The target is the bacterial CRISPR-associated protein Cas2.

Target sequence: MALYFLSYDLRNNRDYQKLYDELKSFGAIQVLESTWCFKRVNTSIAALRDYFKGFIDKDDGLLIDESVGWATYNSNNTPNNLP

Starting antibody Fv, with each chain numbered sequentially: VH: QVQLQQSGPRLVRPSQTLSLTCAISGDSITADLVAWSWIRQSPSRGLEWLGRTYYRVNWLNDYAVSVKSRITVNPDTSRNQFTLQLNSVTPEDTALYYCARNGGASGPFSFAYWGQGTLVTVSS VL: QSALTQPASVSGSPGQSITISCTGTSSDIGGYDSVSWYQQHPDKAPKVLLYDNDKRASGVSSRFSGSKSGNTASLTISGLQAEDQADYHCSSYATGRQFVFGGGTKLTVL

Computed backbone of the complex, before any changes:
Amino acid sequence: MALYFLSYDLRNNRDYQKLYDELKSFGAIQVLESTWCFKRVNTSIAALRDYFKGFIDKDDGLLIDESVGWATYNSNNTPNNLP
Amino acid sequence: QVQLQQSGPRLVRPSQTLSLTCAISGDSITADLVAWSWIRQSPSRGLEWLGRTYYRVNWLNDYAVSVKSRITVNPDTSRNQFTLQLNSVTPEDTALYYCARNGGASGPFSFAYWGQGTLVTVSS
Amino acid sequence: QSALTQPASVSGSPGQSITISCTGTSSDIGGYDSVSWYQQHPDKAPKVLLYDNDKRASGVSSRFSGSKSGNTASLTISGLQAEDQADYHCSSYATGRQFVFGGGTKLTVL
Repeated sequence: MALYFLSYDLRNNRDYQKLYDELKSFGAIQVLESTWCFKRVNTSIAALRDYFKGFIDKDDGLLIDESVGWATYNSNNTPNNLP
Repeated sequence: QVQLQQSGPRLVRPSQTLSLTCAISGDSITADLVAWSWIRQSPSRGLEWLGRTYYRVNWLNDYAVSVKSRITVNPDTSRNQFTLQLNSVTPEDTALYYCARNGGASGPFSFAYWGQGTLVTVSS
Repeated sequence: QSALTQPASVSGSPGQSITISCTGTSSDIGGYDSVSWYQQHPDKAPKVLLYDNDKRASGVSSRFSGSKSGNTASLTISGLQAEDQADYHCSSYATGRQFVFGGGTKLTVL
């Protein structure tokens, strides 16, 4: 079980509910306005990037990071609240 | 390679339940980042996606708006298969039914693997 | 009736290029980069040709190409061959976690 952070830069005035719904299906929680975290097994940062880029526009930004540690300040949530 | 093998009755009476099974080989039904769909085809409506089941943290379902009151798609992990149940059928449910896998190497929104198809006739 | 509109039929001669259109709305083709195209020969299951608007599936000839502008997607087949004679279907992801298909286009190679 590895911890992943997903960050995005949404550059269009569009409905991104597809992205949020898919993150929720992963059990992800929102840490900052543009940053979510989730736990997963048997995957890679490259596989997660290729999957999630299908839920954003081609000119949007996406970062997938496998965490070795984290610290937060004044965040909406932390990885401690992941199921 | 992934293969999908369908089975089930080919004649169903109006008002009864249409039930089909799709057996998966070369992949696990719990495979990550994919989903397991039912799609039907008729001369009058062409291809029509009906619903899917897929595993993320839990088992999830999405159903087409047109059938969501009558449809159930269930996984069977022990047999590596999934089923379609469509209740209260009418002759308008007569169609060629396919199972398909969406996702994987061809992205999250396409169907790269299809079963052989099962023609189901709904008539008295 | 399908949620996406395709012409019922198109025809072309060997060696020509043809284009098949697929028109939807902002709730499907216009809102997502998710158009797929399928070739279906008689009595066969559909075979994916293109996904994500313009990416070719493994093993698909470079004669098949795709594009999207606004709410309309297009499949172009260049260097038309007899075996290209088939039905062609488009699909898209749609709002509400739905998938929608076009009505299909019968391609005749003359």

All structures and effects on binding described here come from computation, not from experiment.

## Trial 1: Light-chain Tyr32

The first change is light-chain p.Tyr32His, in CDR-L1, where the tyrosine rests against target Lys18. As a result of this change, a great deal of predicted affinity is gained. Histidine keeps the packing and adds a hydrogen bond to Lys18, suggesting that its compact, polar ring suits both the lysine's hydrocarbon stem and its amino group. This variant becomes the running best.

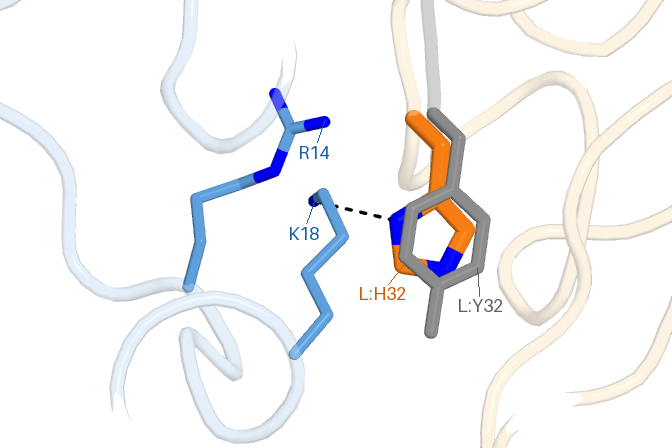
Light-chain p.Tyr32His is shown with the old side chain in gray, the new one in orange, and target Arg14 and Lys18 in blue. Dashes in these pictures mark polar contacts in a single prediction; the text counts only contacts that most of the models share.

## Trial 2: Heavy-chain Pro108

Heavy-chain p.Pro108Phe replaces a CDR-H3 proline that touches target Tyr51, Gly54 and Phe55. From what the model says, it likely has no appreciable effect on binding. Phenylalanine meets both aromatic residues but loses Gly54, so its extra bulk apparently adds little. Proline stays.

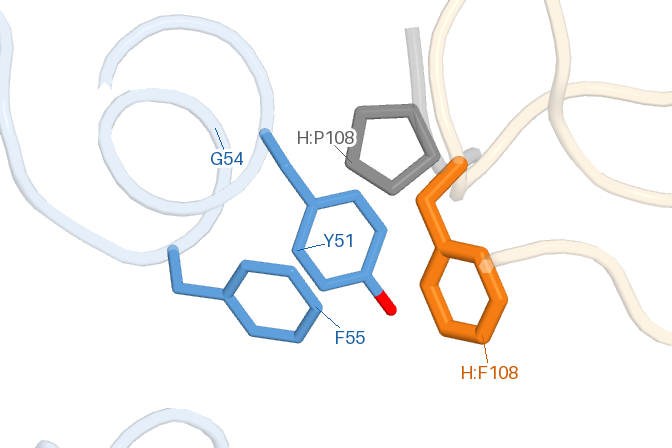
Heavy-chain p.Pro108Phe is shown with target Tyr51, Gly54 and Phe55.

## Trial 3: Heavy-chain Arg56

Heavy-chain p.Arg56Glu reverses a charge in CDR-H2. On the target, the arginine forms a salt bridge with Glu22, lies against Ser25 and Phe26, and hydrogen-bonds to Tyr51, although it sits near the like-charged Arg40. In terms of predicted binding, the change is a large step backward from the running best. The model finds no reliable placement for the antibody. Glutamate probably cannot span the same contacts and may repel Glu22, so arginine is kept.

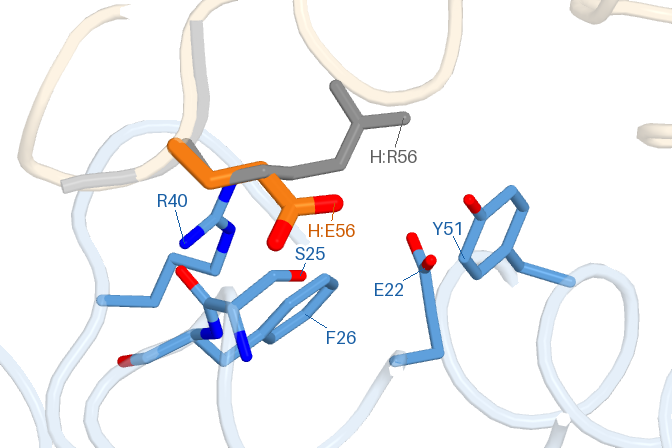
Heavy-chain p.Arg56Glu is laid onto the earlier pose, with target Glu22, Ser25, Phe26, Arg40 and Tyr51.

## Trial 4: Heavy-chain Ala105 and Phe109

Heavy-chain p.Ala105Ser + p.Phe109Trp alters two CDR-H3 residues. The alanine has no persistent target contact, while the phenylalanine touches target Lys18 and Phe55. As a result of the pair, predicted affinity is gained.

Serine also makes no lasting contact. Tryptophan keeps both neighbors, adds packing against target Gly54 and hydrogen-bonds to its backbone. The indole NH, a donor that phenylalanine lacks, offers a plausible explanation, but neither change is tested alone. Both are carried forward.

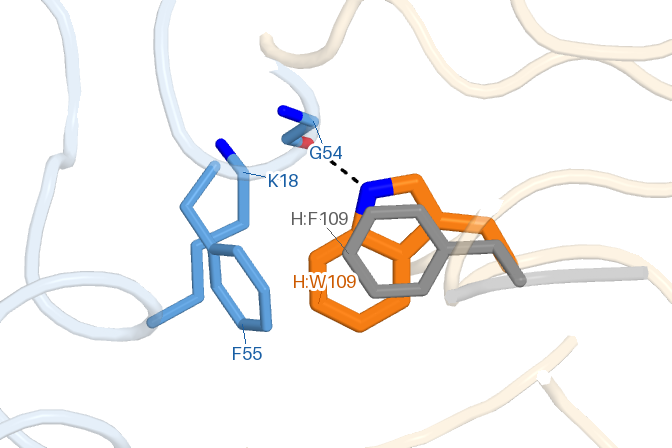
Heavy-chain p.Phe109Trp is shown with target Lys18, Gly54 and Phe55.

## Trial 5: Heavy-chain Arg56

Heavy-chain p.Arg56Gly removes the side chain that engages target Glu22, Ser25, Phe26 and Tyr51. According to the model, it likely diminishes binding greatly, and no dependable complex emerges. Since glycine introduces no repelling charge, losing arginine's contacts may be damaging enough, though added loop flexibility could contribute. The change is dropped.

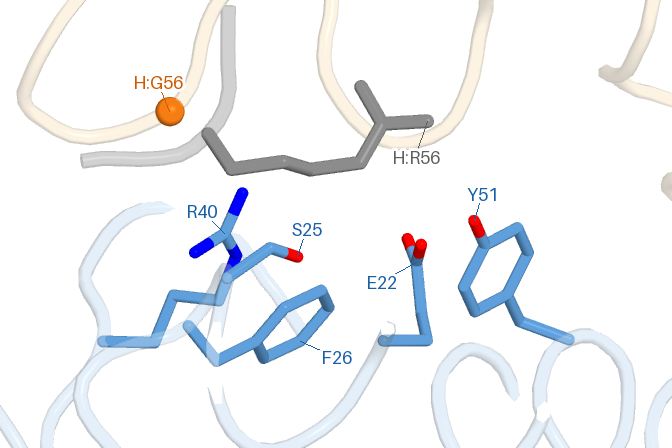
Heavy-chain p.Arg56Gly is overlaid on the earlier pose, with target Glu22, Ser25, Phe26 and Tyr51.

## Trial 6: Heavy-chain Asp32

Heavy-chain p.Asp32Gly removes a CDR-H1 carboxylate that pairs with target Arg40. For predicted binding, this is neither a gain nor a loss relative to the running best. Glycine only grazes Arg40, so the salt bridge seems to contribute little, as is common when water competes for the charges. The running best keeps aspartate.

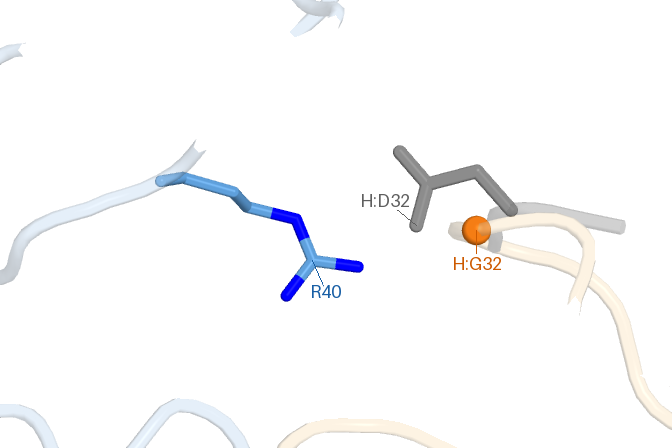
Heavy-chain p.Asp32Gly is shown with target Arg40.

## Trial 7: Light-chain His32

Light-chain p.His32Tyr restores the starting residue where histidine packs against and hydrogen-bonds to target Lys18. As a result, much predicted affinity is lost. Tyrosine still touches Lys18 but bonds to target Asp15 instead, while light-chain Thr95 loses its own hydrogen bond to Asp15. The longer side chain appears to arrange these polar contacts less favorably, in agreement with the first trial. Histidine stays.

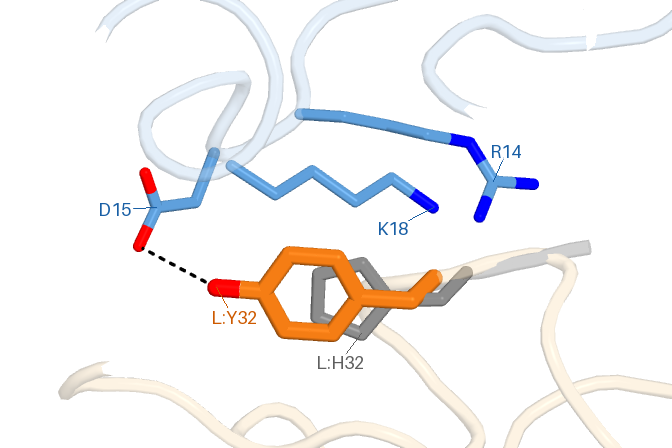
Light-chain p.His32Tyr is shown with target Arg14, Asp15 and Lys18.

## Trial 8: Light-chain Tyr93

Light-chain p.Tyr93Asn replaces a CDR-L3 ring that also lies against target Lys18. From what the model says, it likely diminishes binding. Asparagine trades that packing for a hydrogen bond to Lys18, and heavy-chain Pro108 picks up contact with target Tyr51. Neither seems to compensate for the broad aromatic surface against the lysine, and tyrosine is retained.

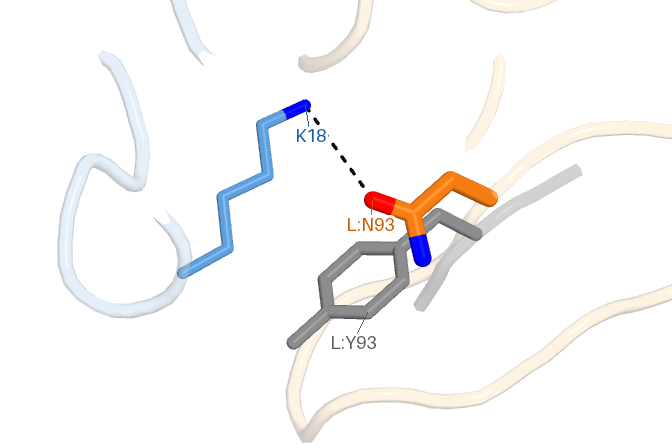
Light-chain p.Tyr93Asn is shown with target Lys18.

## Trial 9: Heavy-chain Arg56

Heavy-chain p.Arg56Ile puts a branched hydrocarbon where arginine meets target Glu22, Ser25, Phe26 and Tyr51. In terms of modelled binding, it is a major step backward, and the antibody's placement becomes uncertain. Isoleucine offers nonpolar surface but cannot make the salt bridge or the hydrogen bond, which suggests that this site needs reach and polarity too. Arginine remains.

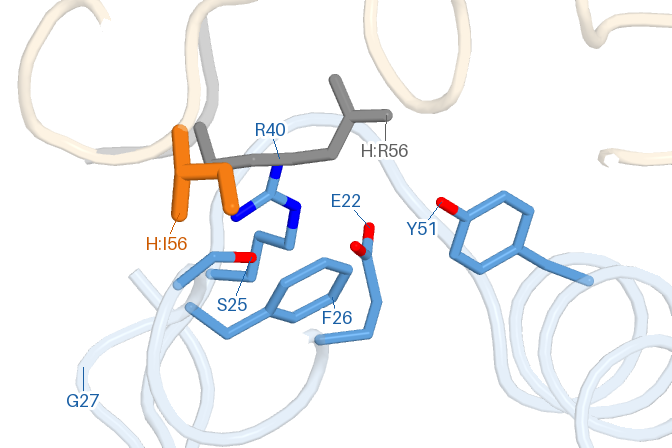
Heavy-chain p.Arg56Ile is laid onto the earlier pose, with target Glu22, Ser25, Phe26 and Tyr51.

## Trial 10: Light-chain His32

Light-chain p.His32Asp places a negative charge where histidine packs and hydrogen-bonds with target Lys18. As a result, computed affinity falls sharply.

Aspartate forms a salt bridge with Lys18, and light-chain Tyr93 gains a backbone hydrogen bond to it, but neither the aspartate nor heavy-chain Trp109 now packs against the lysine. A backbone hydrogen bond to target Arg14 also shifts from light-chain Gly30 to Gly31. Charge pairing thus seems a poor substitute for enclosing Lys18 with rings, and the change is discarded.

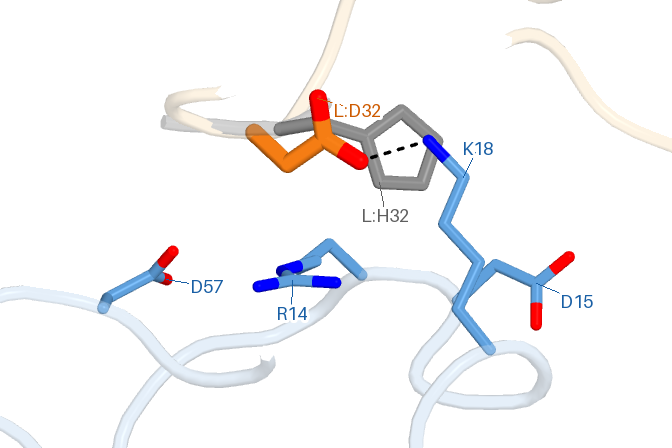
Light-chain p.His32Asp is shown with target Arg14, Asp15, Lys18 and Asp57.

## Trial 11: Heavy-chain Leu60 and light-chain Asp33

This trial combines heavy-chain p.Leu60Asp + light-chain p.Asp33Tyr. The CDR-H2 leucine touches target Ser25, while the CDR-L1 aspartate hydrogen-bonds to the backbone of target Lys58 and lies near the like-charged target Asp57. The model indicates that the pair likely diminishes binding severely. No trustworthy pose is available to explain why. Putting a charge at a packing site or crowding a polar one could each be responsible, and neither change is kept.

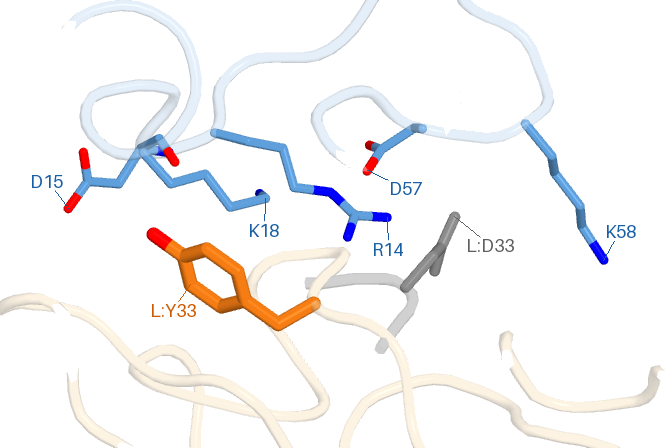
Light-chain p.Asp33Tyr is overlaid on the earlier pose, with target Lys18, Asp57 and Lys58.

## Trial 12: Heavy-chain Leu33

Heavy-chain p.Leu33Ser shortens a CDR-H1 side chain that nestles against target Phe26 and Tyr51. For predicted binding, this is a large step backward from the running best. The model cannot settle on a complex, probably because small, polar serine leaves the aromatic patch poorly covered. The change is set aside.

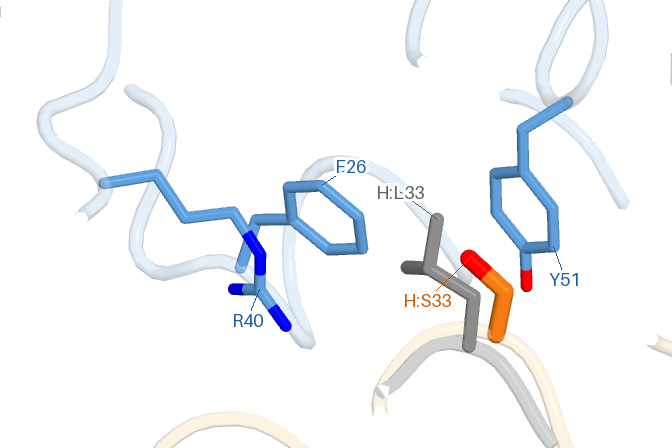
Heavy-chain p.Leu33Ser is laid onto the earlier pose, with target Phe26, Arg40 and Tyr51.

## Trial 13: Light-chain His32

Light-chain p.His32Trp enlarges the ring that touches and hydrogen-bonds to target Lys18. As a result, a great deal of predicted affinity is lost, and no convincing pose is found. Tryptophan may be too bulky, and its ring nitrogen cannot accept a hydrogen bond from lysine as histidine's can. Histidine is kept.

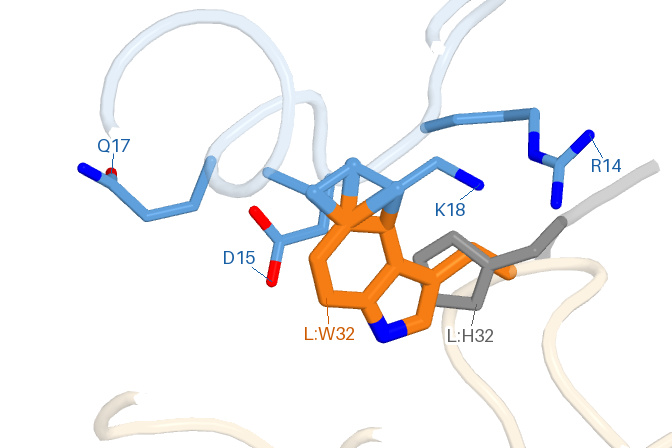
Light-chain p.His32Trp is shown with target Arg14, Asp15, Gln17 and Lys18.

## Trial 14: Heavy-chain Leu33

Heavy-chain p.Leu33Phe introduces a ring where leucine contacts target Phe26 and Tyr51. From what the model says, it likely enhances binding. Phenylalanine keeps both contacts and also reaches target Ala47 and Leu48. A nonpolar side chain longer than leucine seems to fit this patch better, although the added contacts need not be the cause. This variant becomes the running best.

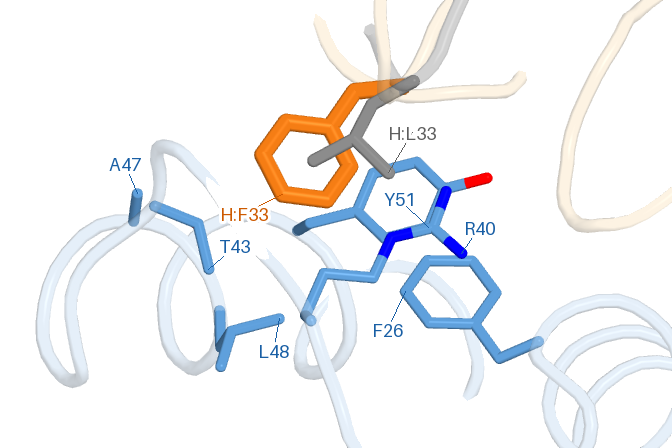
Heavy-chain p.Leu33Phe is shown with target Phe26, Ala47, Leu48 and Tyr51.

## Trial 15: Heavy-chain Arg56 and light-chain Gly31

Heavy-chain p.Arg56Asp + light-chain p.Gly31Trp changes both the arginine that engages target Glu22, Ser25, Phe26 and Tyr51 and a CDR-L1 glycine whose backbone hydrogen-bonds to target Arg14. In terms of expected binding, the pair is a major step backward and yields no reliable structure. Earlier trials suggest that losing arginine would suffice, so the tryptophan's own effect is unknown. Neither change is adopted.

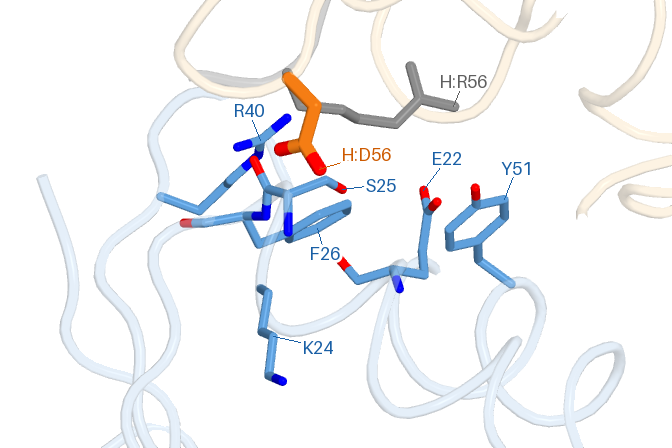
Heavy-chain p.Arg56Asp is overlaid on the earlier pose, with target Glu22, Ser25, Phe26 and Tyr51.

## Trial 16: Heavy-chain Phe33

Heavy-chain p.Phe33Met substitutes a flexible side chain for the ring touching target Phe26, Ala47, Leu48 and Tyr51. As a result, predicted affinity is neither gained nor lost to any clear degree. Methionine touches only Phe26 and Tyr51, and heavy-chain Arg56 now lies near target Arg40. Leucine has the same partners as methionine, so contacts alone do not explain the tie, but aromaticity appears unnecessary. Phenylalanine stays.

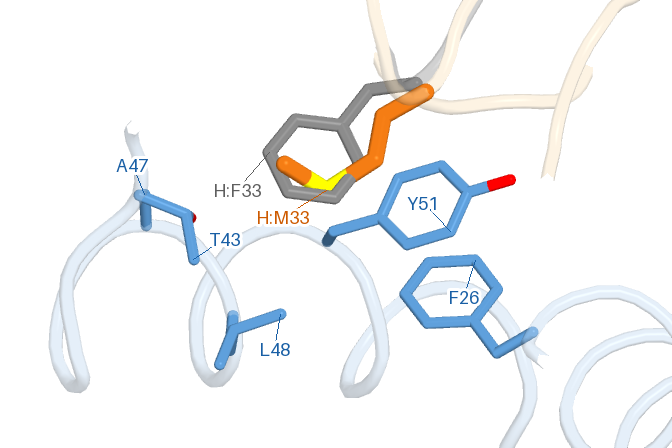
Heavy-chain p.Phe33Met is shown with target Phe26, Ala47, Leu48 and Tyr51.

## Trial 17: Light-chain Thr95

Light-chain p.Thr95Lys replaces a CDR-L3 threonine that rests against and hydrogen-bonds to target Asp15. According to the model, it likely has little or no effect on binding. Lysine merely brushes Asp15 and forms no salt bridge. The threonine's contacts may be dispensable, or a loose charge attraction may offset their loss. Threonine is retained.

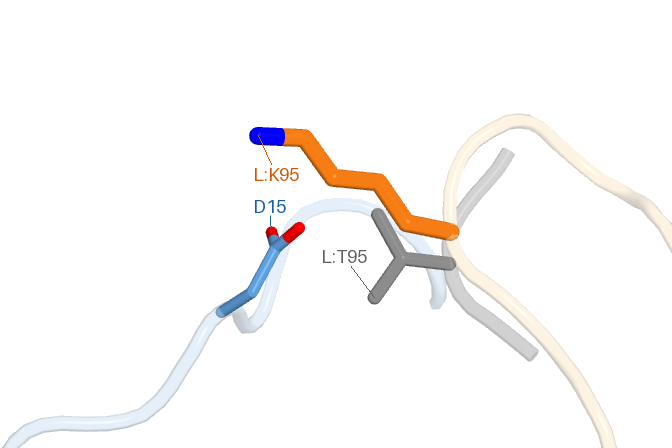
Light-chain p.Thr95Lys is shown with target Asp15.

## The resulting design

The best design carries light-chain p.Tyr32His and heavy-chain p.Leu33Phe + p.Ala105Ser + p.Phe109Trp. Its interface is modelled with confidence, and it is predicted to bind far better than the starting antibody.

Final sequence: VH: QVQLQQSGPRLVRPSQTLSLTCAISGDSITADFVAWSWIRQSPSRGLEWLGRTYYRVNWLNDYAVSVKSRITVNPDTSRNQFTLQLNSVTPEDTALYYCARNGGSSGPWSFAYWGQGTLVTVSS VL: QSALTQPASVSGSPGQSITISCTGTSSDIGGHDSVSWYQQHPDKAPKVLLYDNDKRASGVSSRFSGSKSGNTASLTISGLQAEDQADYHCSSYATGRQFVFGGGTKLTVL

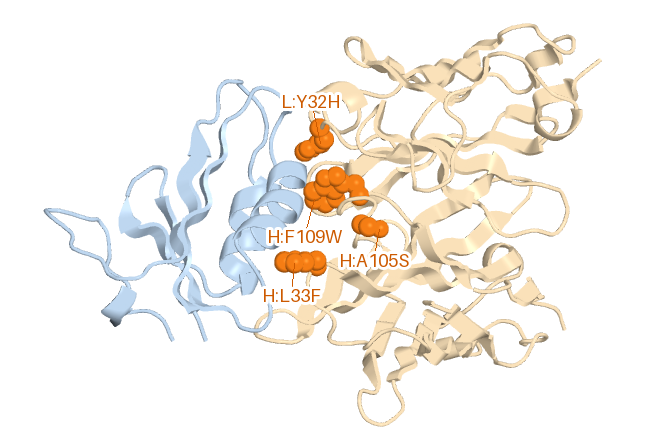
The whole final complex is shown with the target in pale blue, the antibody in pale orange, and side chains that differ from the start as orange spheres.

The predictions favor a binder that surrounds target Lys18 with rings. Light-chain position 32 does best with histidine, which both packs and hydrogen-bonds there, and light-chain position 93 prefers tyrosine to asparagine. Heavy-chain Trp109 links Lys18 with target Gly54 and Phe55, although its benefit is seen only together with heavy-chain Ser105.

Around target Phe26 and Tyr51, the predictions favor a sizeable nonpolar residue, phenylalanine or methionine, at heavy-chain position 33, and arginine at heavy-chain position 56, where it also pairs with target Glu22. Heavy-chain positions 32 and 108 and light-chain position 95 each tolerate the one substitution tried.

The changes to avoid, on these predictions, are replacing heavy-chain Arg56, making heavy-chain position 33 small and polar, enlarging light-chain His32, and combining heavy-chain Asp60 with light-chain Tyr33. Packing around target Lys18 is also best preserved, even when giving it up would bring a new hydrogen bond or salt bridge.